Target, an ASCH domain-containing protein from Stappia indica: MQLPDLALSVRQPWAWAIIHAGKDIENRSWQAINRGLLMRGRVCVHAAKGMTRSEYEDAADFMASIGVECPPPAELLRGGIIGVVDVVDVVDVVKQHESPWFFGPRGLVLESARAVPFVPAVGALGYFRWSPGDASIVPAPAKWMRPASNSQEQGGLL

Starting nanobody (the binder), numbered sequentially along its chain: QVQLQESGGGLVQAGGSLRLSCAASGRTDDIRIMGWFRQAPGKEREFVTAISRSGSIINYADSVKGRFTISRDNAKNTAYLQMNSLKPEDTAVYYCAGGKRSRARTAEEFDYWGQGTQVTVSS

Backbone model:
């Protein structure tokens, strides 16, 4: 399997949505676009290490409003490559784009997303050249990300 | 119940700046989005801006983009509207609004409303 040399880091759950839920716009600031997010081509999608509870809850609520079921937070892969996507255009907030995923002010238009086996990797700003990293760079789920206990008591106790 | 209280309104000259605050109290766990609407005399209430709880979803009306900035401090349950480069057409009563969705732009999408604070921009 041959992966692109360049990656773009995206915070979860938005990175998951690009690969698995048809998210066709990656929203970016005007400043980020001006600094070099003008390239088109196939890139890896890198899931960033960080995700706060409020970021997850905002995204999951928005996704529910458009009929997308966001996975539980502990199931979202972070700190590595999760797929590939084509960056085909840059859209301007001056004209409202039709996608429900476009919030603005600018966006990268994405096509042909495909999942790949997870590869740990350190992220960076913008388009960056990535290298496979050690599994130790993959963050453990935070307490808030873990489900309530699902243990069943089977007979005896302490 | 949720209660929203605006403050920081007043009179300012064109080109000036003003900062509005909206403090939420009561059952604030229900609030995901906080935002601002405004209503000039004889006009319909119009959307100005809104921000999700994390700040990851923000939108602005075209008429204020680049001049106004919304922020929030969740520890204080407070949203702020920094208004720069004010124009006479920004004169209005500004209403804080809160809602249960993480993205909203229309008044019908917001569940909680403040009483409003007057902003007057003189020529």
């Amino acid at each position: 399997m041959q992966l692109p040399d360049l990656a773009l880091s995206v915070r979860q759950p938005w990175a998951w949505a690009i690969i698995h839920a048809g998210k066709d716009i990656e929203n970016r600031s005007w400043q980020a676009i001006n600094r070099g997010l003008l390239m088109r081509g196939r890139v890896c999608v890198h899931a960033a290490k960080g995700m706060t509870r409020s970021e997850y809850e905002d995204a999951a609520d928005f996704m529910a409003s458009i009929g997308v079921e966001c996975p539980p937070p502990a199931e979202l892969l972070r700190g590595g490559i999760i797929g590939v996507v084509d960056v085909v255009d840059v859209v301007d907030v001056v004209k409202q784009h039709e996608s429900p995923w476009f919030f603005g002010p600018r966006g990268l238009v994405l096509e042909s997303a495909r999942a790949v086996p997870f590869v740990p990797a350190v992220g960076a700003l913008g388009y960056f050249r990535w290298s496979p990293g050690d599994a130790s760079i993959v963050p453990a789920p935070a307490k808030w990300m873990r489900p309530a206990s699902n243990s069943q008591e089977q007979g005896g106790l302490l | 119940q949720v209660q929203l209280q605006e403050s920081g309104g007043g009179l300012v000259q064109a080109g000036g700046s003003l900062r509005l605050s909206c403090a939420a109290s009561g059952r604030t766990d229900d609030i995901r989005i906080m935002g601002w609407f405004r209503q000039a005399p004889g006009k319909e209430r119009e959307f100005v801006t809104a921000i999700s709880r994390s700040g990851s979803i923000i939108n602005y009306a075209d008429s204020v983009k680049g001049r106004f900035t919304i922020s929030r401090d969740n520890a204080k349950n407070t949203a702020y509207l920094q208004m720069n480069s004010l124009k006479p057409e920004d004169t209005a009563v500004y209403y804080c609004a809160g809602g249960k969705r993480s993205r909203a732009r229309t008044a019908e999408e917001f569940d909680y409303w403040g009483q409003g604070t007057q902003v007057t921009v003189s020529s």

The structures and binding outcomes here are all computed predictions, with no measured affinities behind them.

## Design 1

Ile57Leu in CDR2 and Arg101Lys in CDR3 make predicted binding much weaker than in the starting baseline. Leu57 keeps isoleucine's contacts with target Trp14, Asp58, Phe62 and Phe103, while Lys101 loses arginine's faint touch on target Asp61 and Ser65. Binder Arg53 and Ser102 also lose backbone-mediated hydrogen bonds to the target. Both substitutions look conservative, and neither can be singled out as the cause.

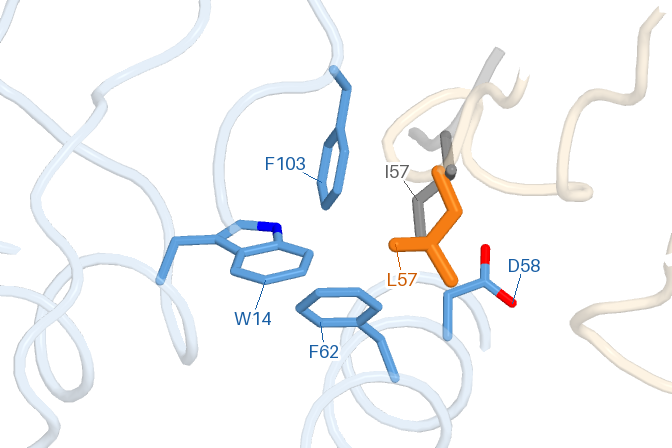
Ile57Leu beside target Trp14, Asp58, Phe62 and Phe103, with the old side chain gray, the new one orange and target residues blue. In every panel, a dashed line is a polar contact in that particular model; some don't hold up in repeat predictions, and the text doesn't count them.

## Design 2

Combining Ser56Asp and Ile58Val in CDR2 with Arg103Met in CDR3 gives a better predicted binder. Ser56 only grazed target Asp58, whereas Asp56 rests against target Trp14 and hydrogen-bonds to it, despite the like charge of target Glu55 nearby. Val58 keeps a light touch on target Phe103, and Met103 takes over arginine's contacts with target Phe62 and Phe103. The new hydrogen bond is a plausible contributor, though this design does not isolate it. All three substitutions enter the baseline.

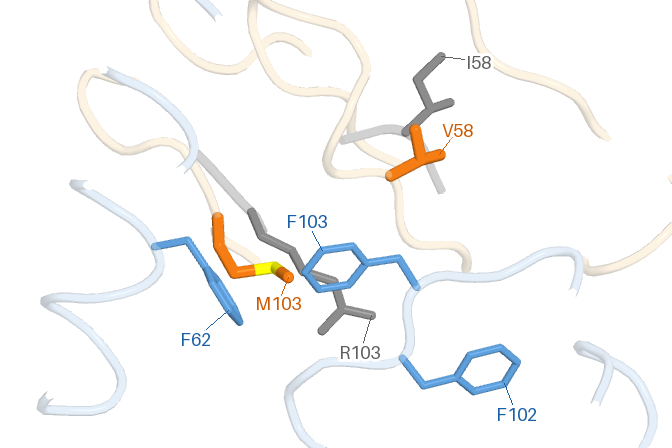
Arg103Met and Ile58Val with target Phe62, Phe102 and Phe103.

## Design 3

With Asp56Ile, predicted binding is weaker. Isoleucine lies against target Trp14 and Glu55 and removes the charge repulsion, but its side chain cannot accept a hydrogen bond from the indole NH. That bond appears to be worth more than the repulsion costs, and the baseline keeps Asp56.

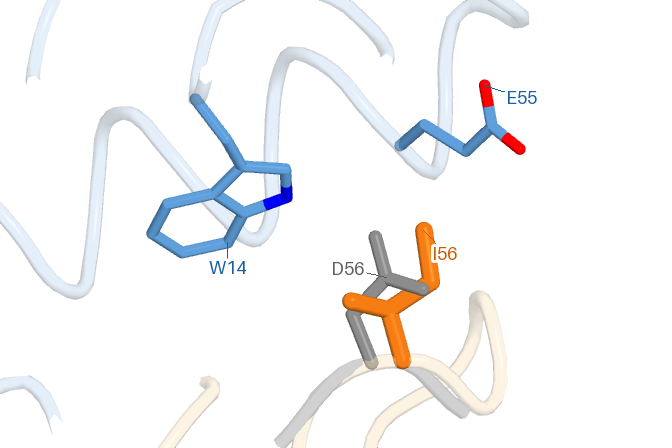
Asp56Ile next to target Trp14 and Glu55.

## Design 4

Ser52Arg and Ile57Val in CDR2, together with Arg101Ser, yield a far poorer predicted binder. In the baseline, Ser52 hydrogen-bonds to target Asp58, Ile57 sits among the target's aromatic rings, and Arg101 forms a salt bridge with target Asp61. The variant cannot be placed reliably on the target, so which of these interactions matters most is unresolved.

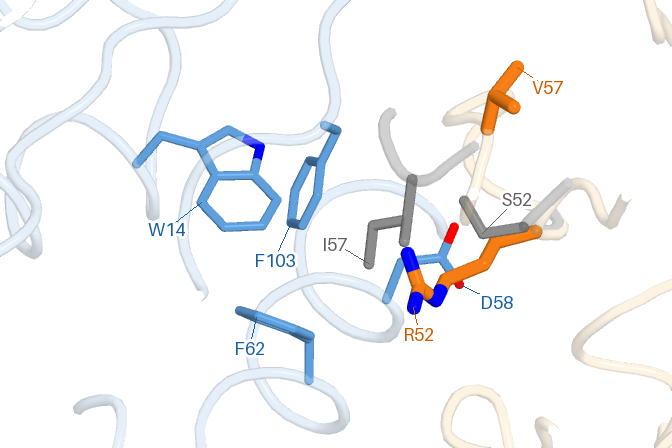
Ile57Val and Ser52Arg laid onto the baseline pose, with target Trp14, Asp58, Phe62 and Phe103.

## Design 5

Predicted binding is much weaker with Arg32His in CDR1, Asp56Val and Ile57Leu, and the binding mode becomes uncertain. Histidine removes most of the positive charge from a position that skims target Glu57, Asp58 and Asp61. Valine cannot make aspartate's hydrogen bond to target Trp14, and leucine shifts the branch point of residue 57. Any of these could contribute.

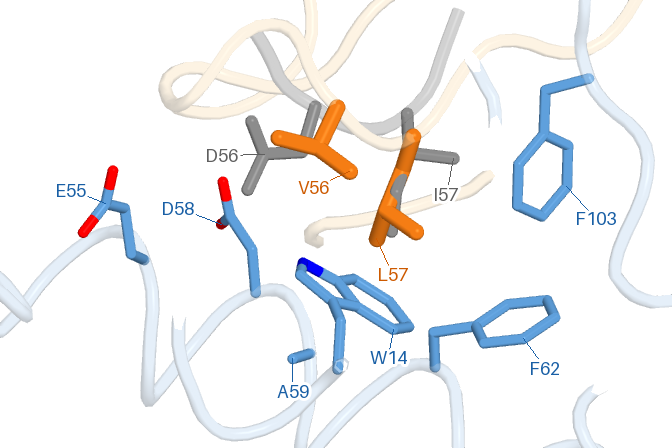
Ile57Leu and Asp56Val near target Trp14, Glu55, Asp58, Ala59, Phe62 and Phe103.

## Design 6

Ser52Arg on its own makes a much poorer predicted binder, with no dependable placement. Arginine might seem a natural partner for target Asp58, but the baseline serine is already close enough to hydrogen-bond to it, so a long side chain probably has no room. This substitution could by itself account for the result of design 4.

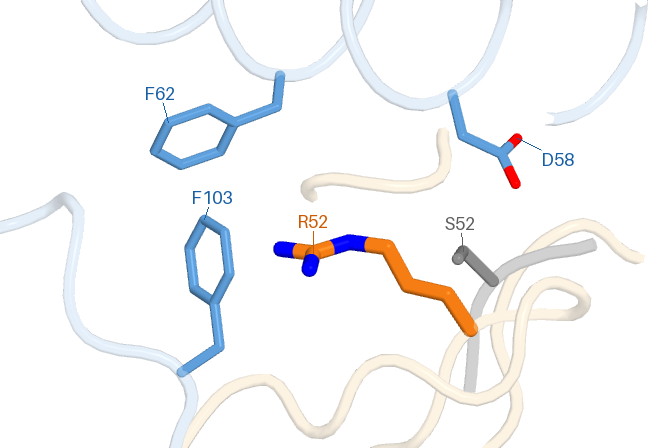
Ser52Arg with target Asp58, Phe62 and Phe103.

## Design 7

Arg32Glu paired with Ser102Asn in CDR3 leaves predicted binding far weaker and the complex poorly defined. Glutamate puts a negative charge where arginine faced the target's acidic helix, which is likely unfavorable. Asparagine may also disturb the hydrogen bonds that Ser102 makes to target Asp61 and to the backbone of target Asp58 and Phe62. The two effects cannot be separated.

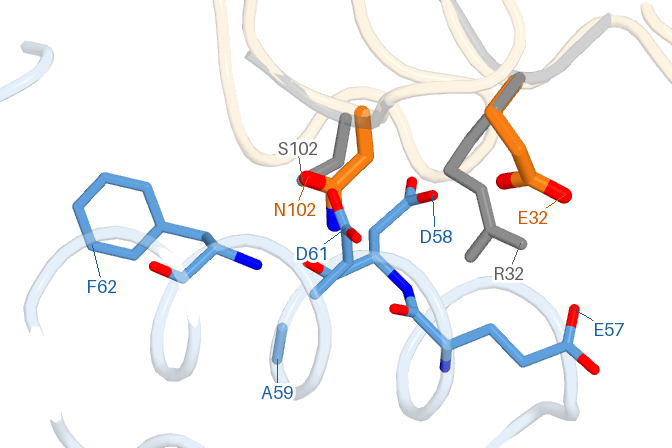
Ser102Asn and Arg32Glu laid onto the baseline pose, with target Glu57, Asp58, Ala59, Asp61 and Phe62.

## Design 8

Ser52Tyr makes predicted binding much weaker, and no reliable pose emerges. Tyrosine retains a hydroxyl, but holds it at the end of a large ring, far from where serine meets target Asp58. Together with the arginine result, this suggests that binder position 52 needs to stay small.

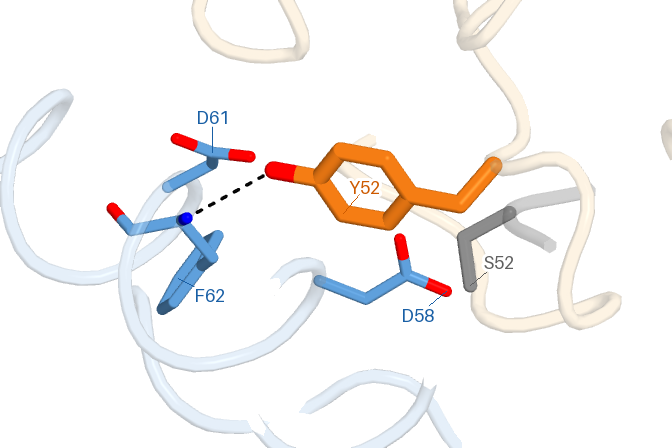
Ser52Tyr beside target Asp58, Asp61 and Phe62.

## Design 9

The combination of Arg32Gln and Ile57Met is a far poorer predicted binder, without a trustworthy pose. Glutamine gives up the positive charge near the target's acidic helix. Methionine remains hydrophobic but is longer and more flexible than isoleucine, and may fit less well against target Trp14, Phe62 and Phe103. Neither explanation is tested separately.

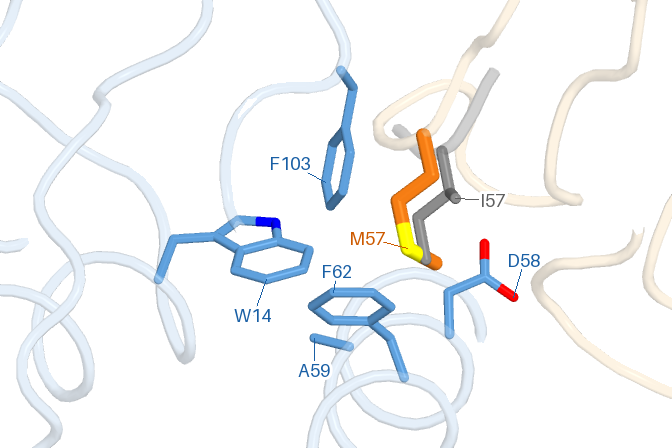
Ile57Met among target Trp14, Asp58, Ala59, Phe62 and Phe103.

## Design 10

With Asp56Lys, Ile57Trp and Ser102Asn, predicted binding is much weaker and the binder's placement is unclear. Lysine cannot accept the hydrogen bond from target Trp14, tryptophan may crowd the space isoleucine occupied, and asparagine may upset serine's bonds to the target helix.

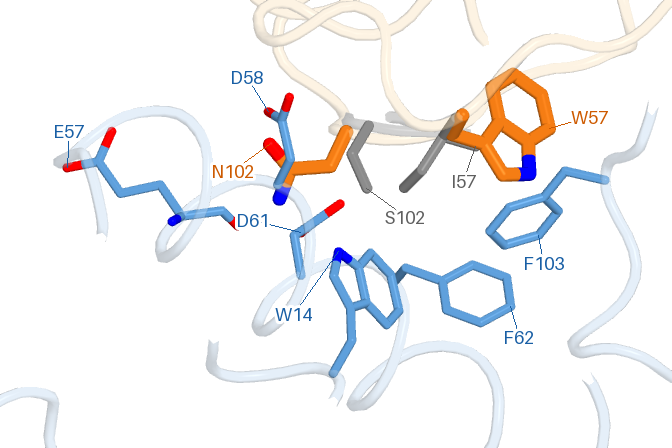
Ser102Asn and Ile57Trp laid onto the baseline pose, with target Trp14, Glu57, Asp58, Asp61, Phe62 and Phe103.

## Design 11

Ser54Tyr in CDR2 produces a much poorer predicted binder. The baseline serine nestles against target Ser54, Glu55 and Asp58, and hydrogen-bonds to Asp58 through both backbone and side chain. The variant has no credible pose, probably because an aromatic ring cannot fit so close to the helix.

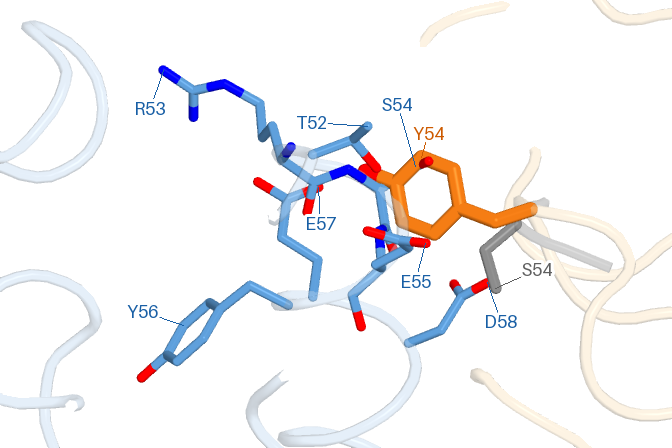
Ser54Tyr laid onto the baseline pose, along the target stretch from Thr52 to Asp58.

## Design 12

Predicted binding is far weaker with Asp56Arg. Arginine gains a salt bridge with target Glu55, but loses the contact with target Trp14 and comes near the positive charge of target Arg11. In CDR3, Arg101 loses its salt bridge and Ser102 some of its hydrogen bonds. Matching one nearby charge apparently does not make up for these losses.

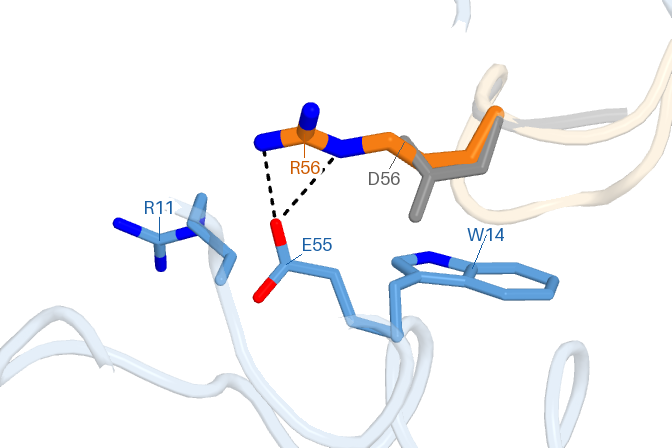
Asp56Arg with target Arg11, Trp14 and Glu55.

## Design 13

Ser102Tyr makes predicted binding stronger. Serine's hydrogen bonds to the target helix give way to a ring that lies against target Asp61 and Phe62, and a hydroxyl that hydrogen-bonds to target Ser65. Binder Arg101 loses its salt bridge with Asp61, and Met103 its contact with Phe62. The broader contact surface and new hydrogen bond seem to outweigh those losses, and Tyr102 joins the baseline.

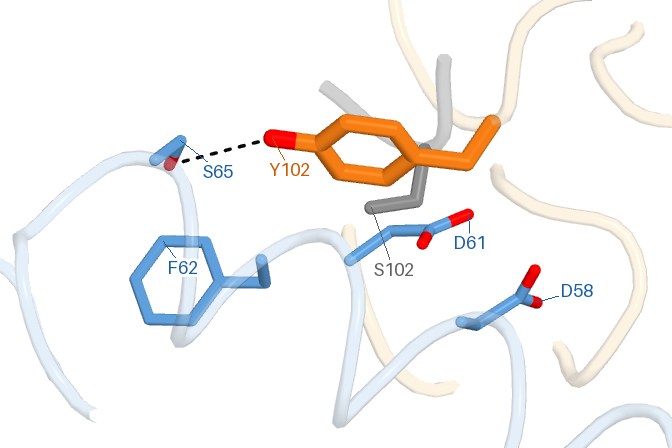
Ser102Tyr against target Asp58, Asp61, Phe62 and Ser65.

## Design 14

Asn59Asp in CDR2, along with the reversion Met103Arg, gives a better predicted binder. Binder residue 59 has no persistent target contact before or after, and Arg103 only brushes target Phe62 and Phe103, where methionine had lost touch. Binder Ser52 fits less closely against target Asp58, and Ile57 loses contact with target Trp14. These contacts do not explain the gain. Both substitutions are carried into the baseline.

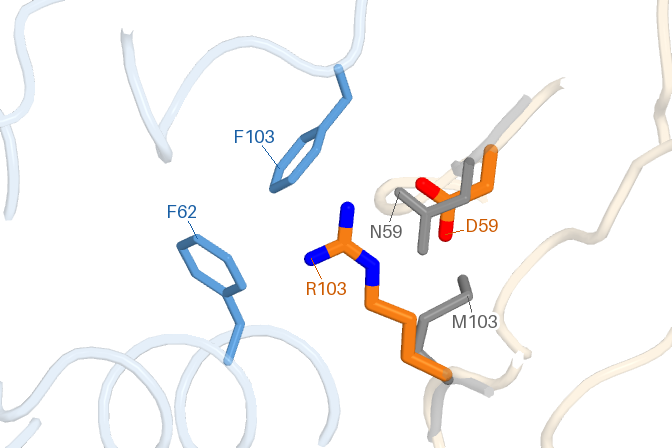
Met103Arg and Asn59Asp with target Phe62 and Phe103.

## Design 15

Asp56Ser, which restores the starting residue, leaves predicted binding much weaker and the pose uncertain. Serine is shorter than aspartate and probably cannot hold target Trp14, which it did not engage in the starting nanobody either. That nanobody still had a defined pose, so the current baseline may rely more on Asp56, perhaps because Ile57 no longer touches Trp14.

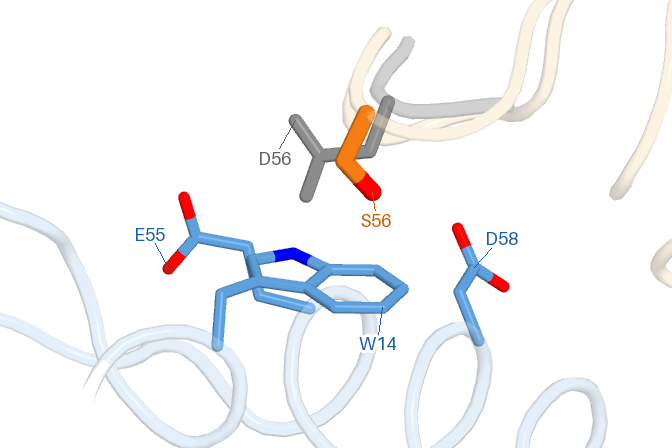
Asp56Ser near target Trp14, Glu55 and Asp58.

## Design 16

Arg103His is a poorer predicted binder. Histidine loses arginine's slight contact with target Phe62 and Phe103, although binder Ser52 settles back against target Asp58. Shorter reach or reduced positive charge could be responsible, but such small contact changes do not settle it. The baseline keeps Arg103.

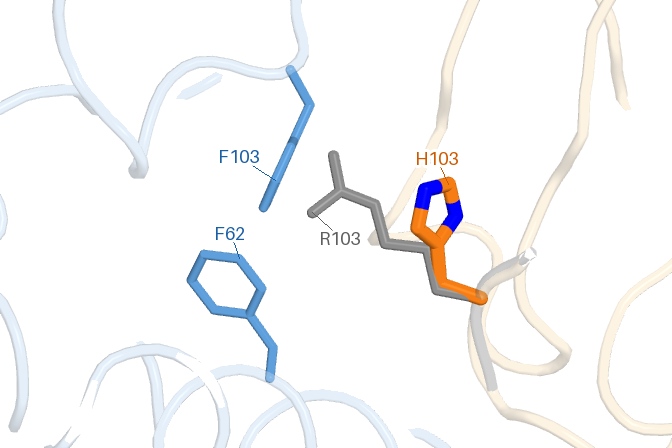
Arg103His beside target Phe62 and Phe103.

## What the predictions favor

Design 14 is the best overall, a far better predicted binder than the start, with a confidently modelled interface. It carries Ser56Asp, Ile58Val, Asn59Asp and Ser102Tyr.

Final sequence: QVQLQESGGGLVQAGGSLRLSCAASGRTDDIRIMGWFRQAPGKEREFVTAISRSGDIVDYADSVKGRFTISRDNAKNTAYLQMNSLKPEDTAVYYCAGGKRYRARTAEEFDYWGQGTQVTVSS

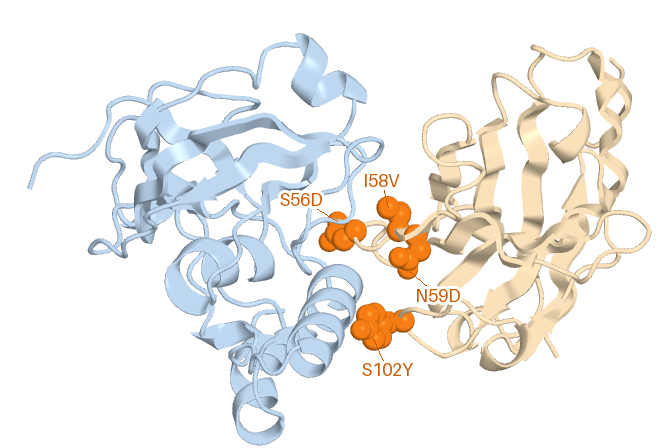
The final complex, with the target pale blue, the binder pale orange and side chains that differ from the start as orange spheres.

The target presents an acidic helix beside an aromatic patch. On the helix, target Asp58 takes hydrogen bonds from binder Ser52, Ser54 and the Arg53 backbone, and the predictions favor keeping both serines small and polar. Binder Arg32 forms salt bridges with target Asp58 and Asp61 in the final model, which argues for a positive charge there.

At the aromatic patch, the predictions favor aspartate at binder position 56 to accept a hydrogen bond from target Trp14, and tyrosine at 102 to cover target Phe62 and reach target Ser65. Binder Ile57 supplies hydrophobic contact with target Phe62 and Phe103, joined by Val58 at Phe103, while framework Lys65 touches target Val93. Every design replacing Arg32 or Ile57 is a poorer predicted binder, but always with other substitutions present, so those preferences are less certain. At binder position 103, arginine is favored over histidine.

The clearest things to avoid are bulky side chains at binder positions 52 and 54, and giving up Asp56, even for a residue that pairs with target Glu55.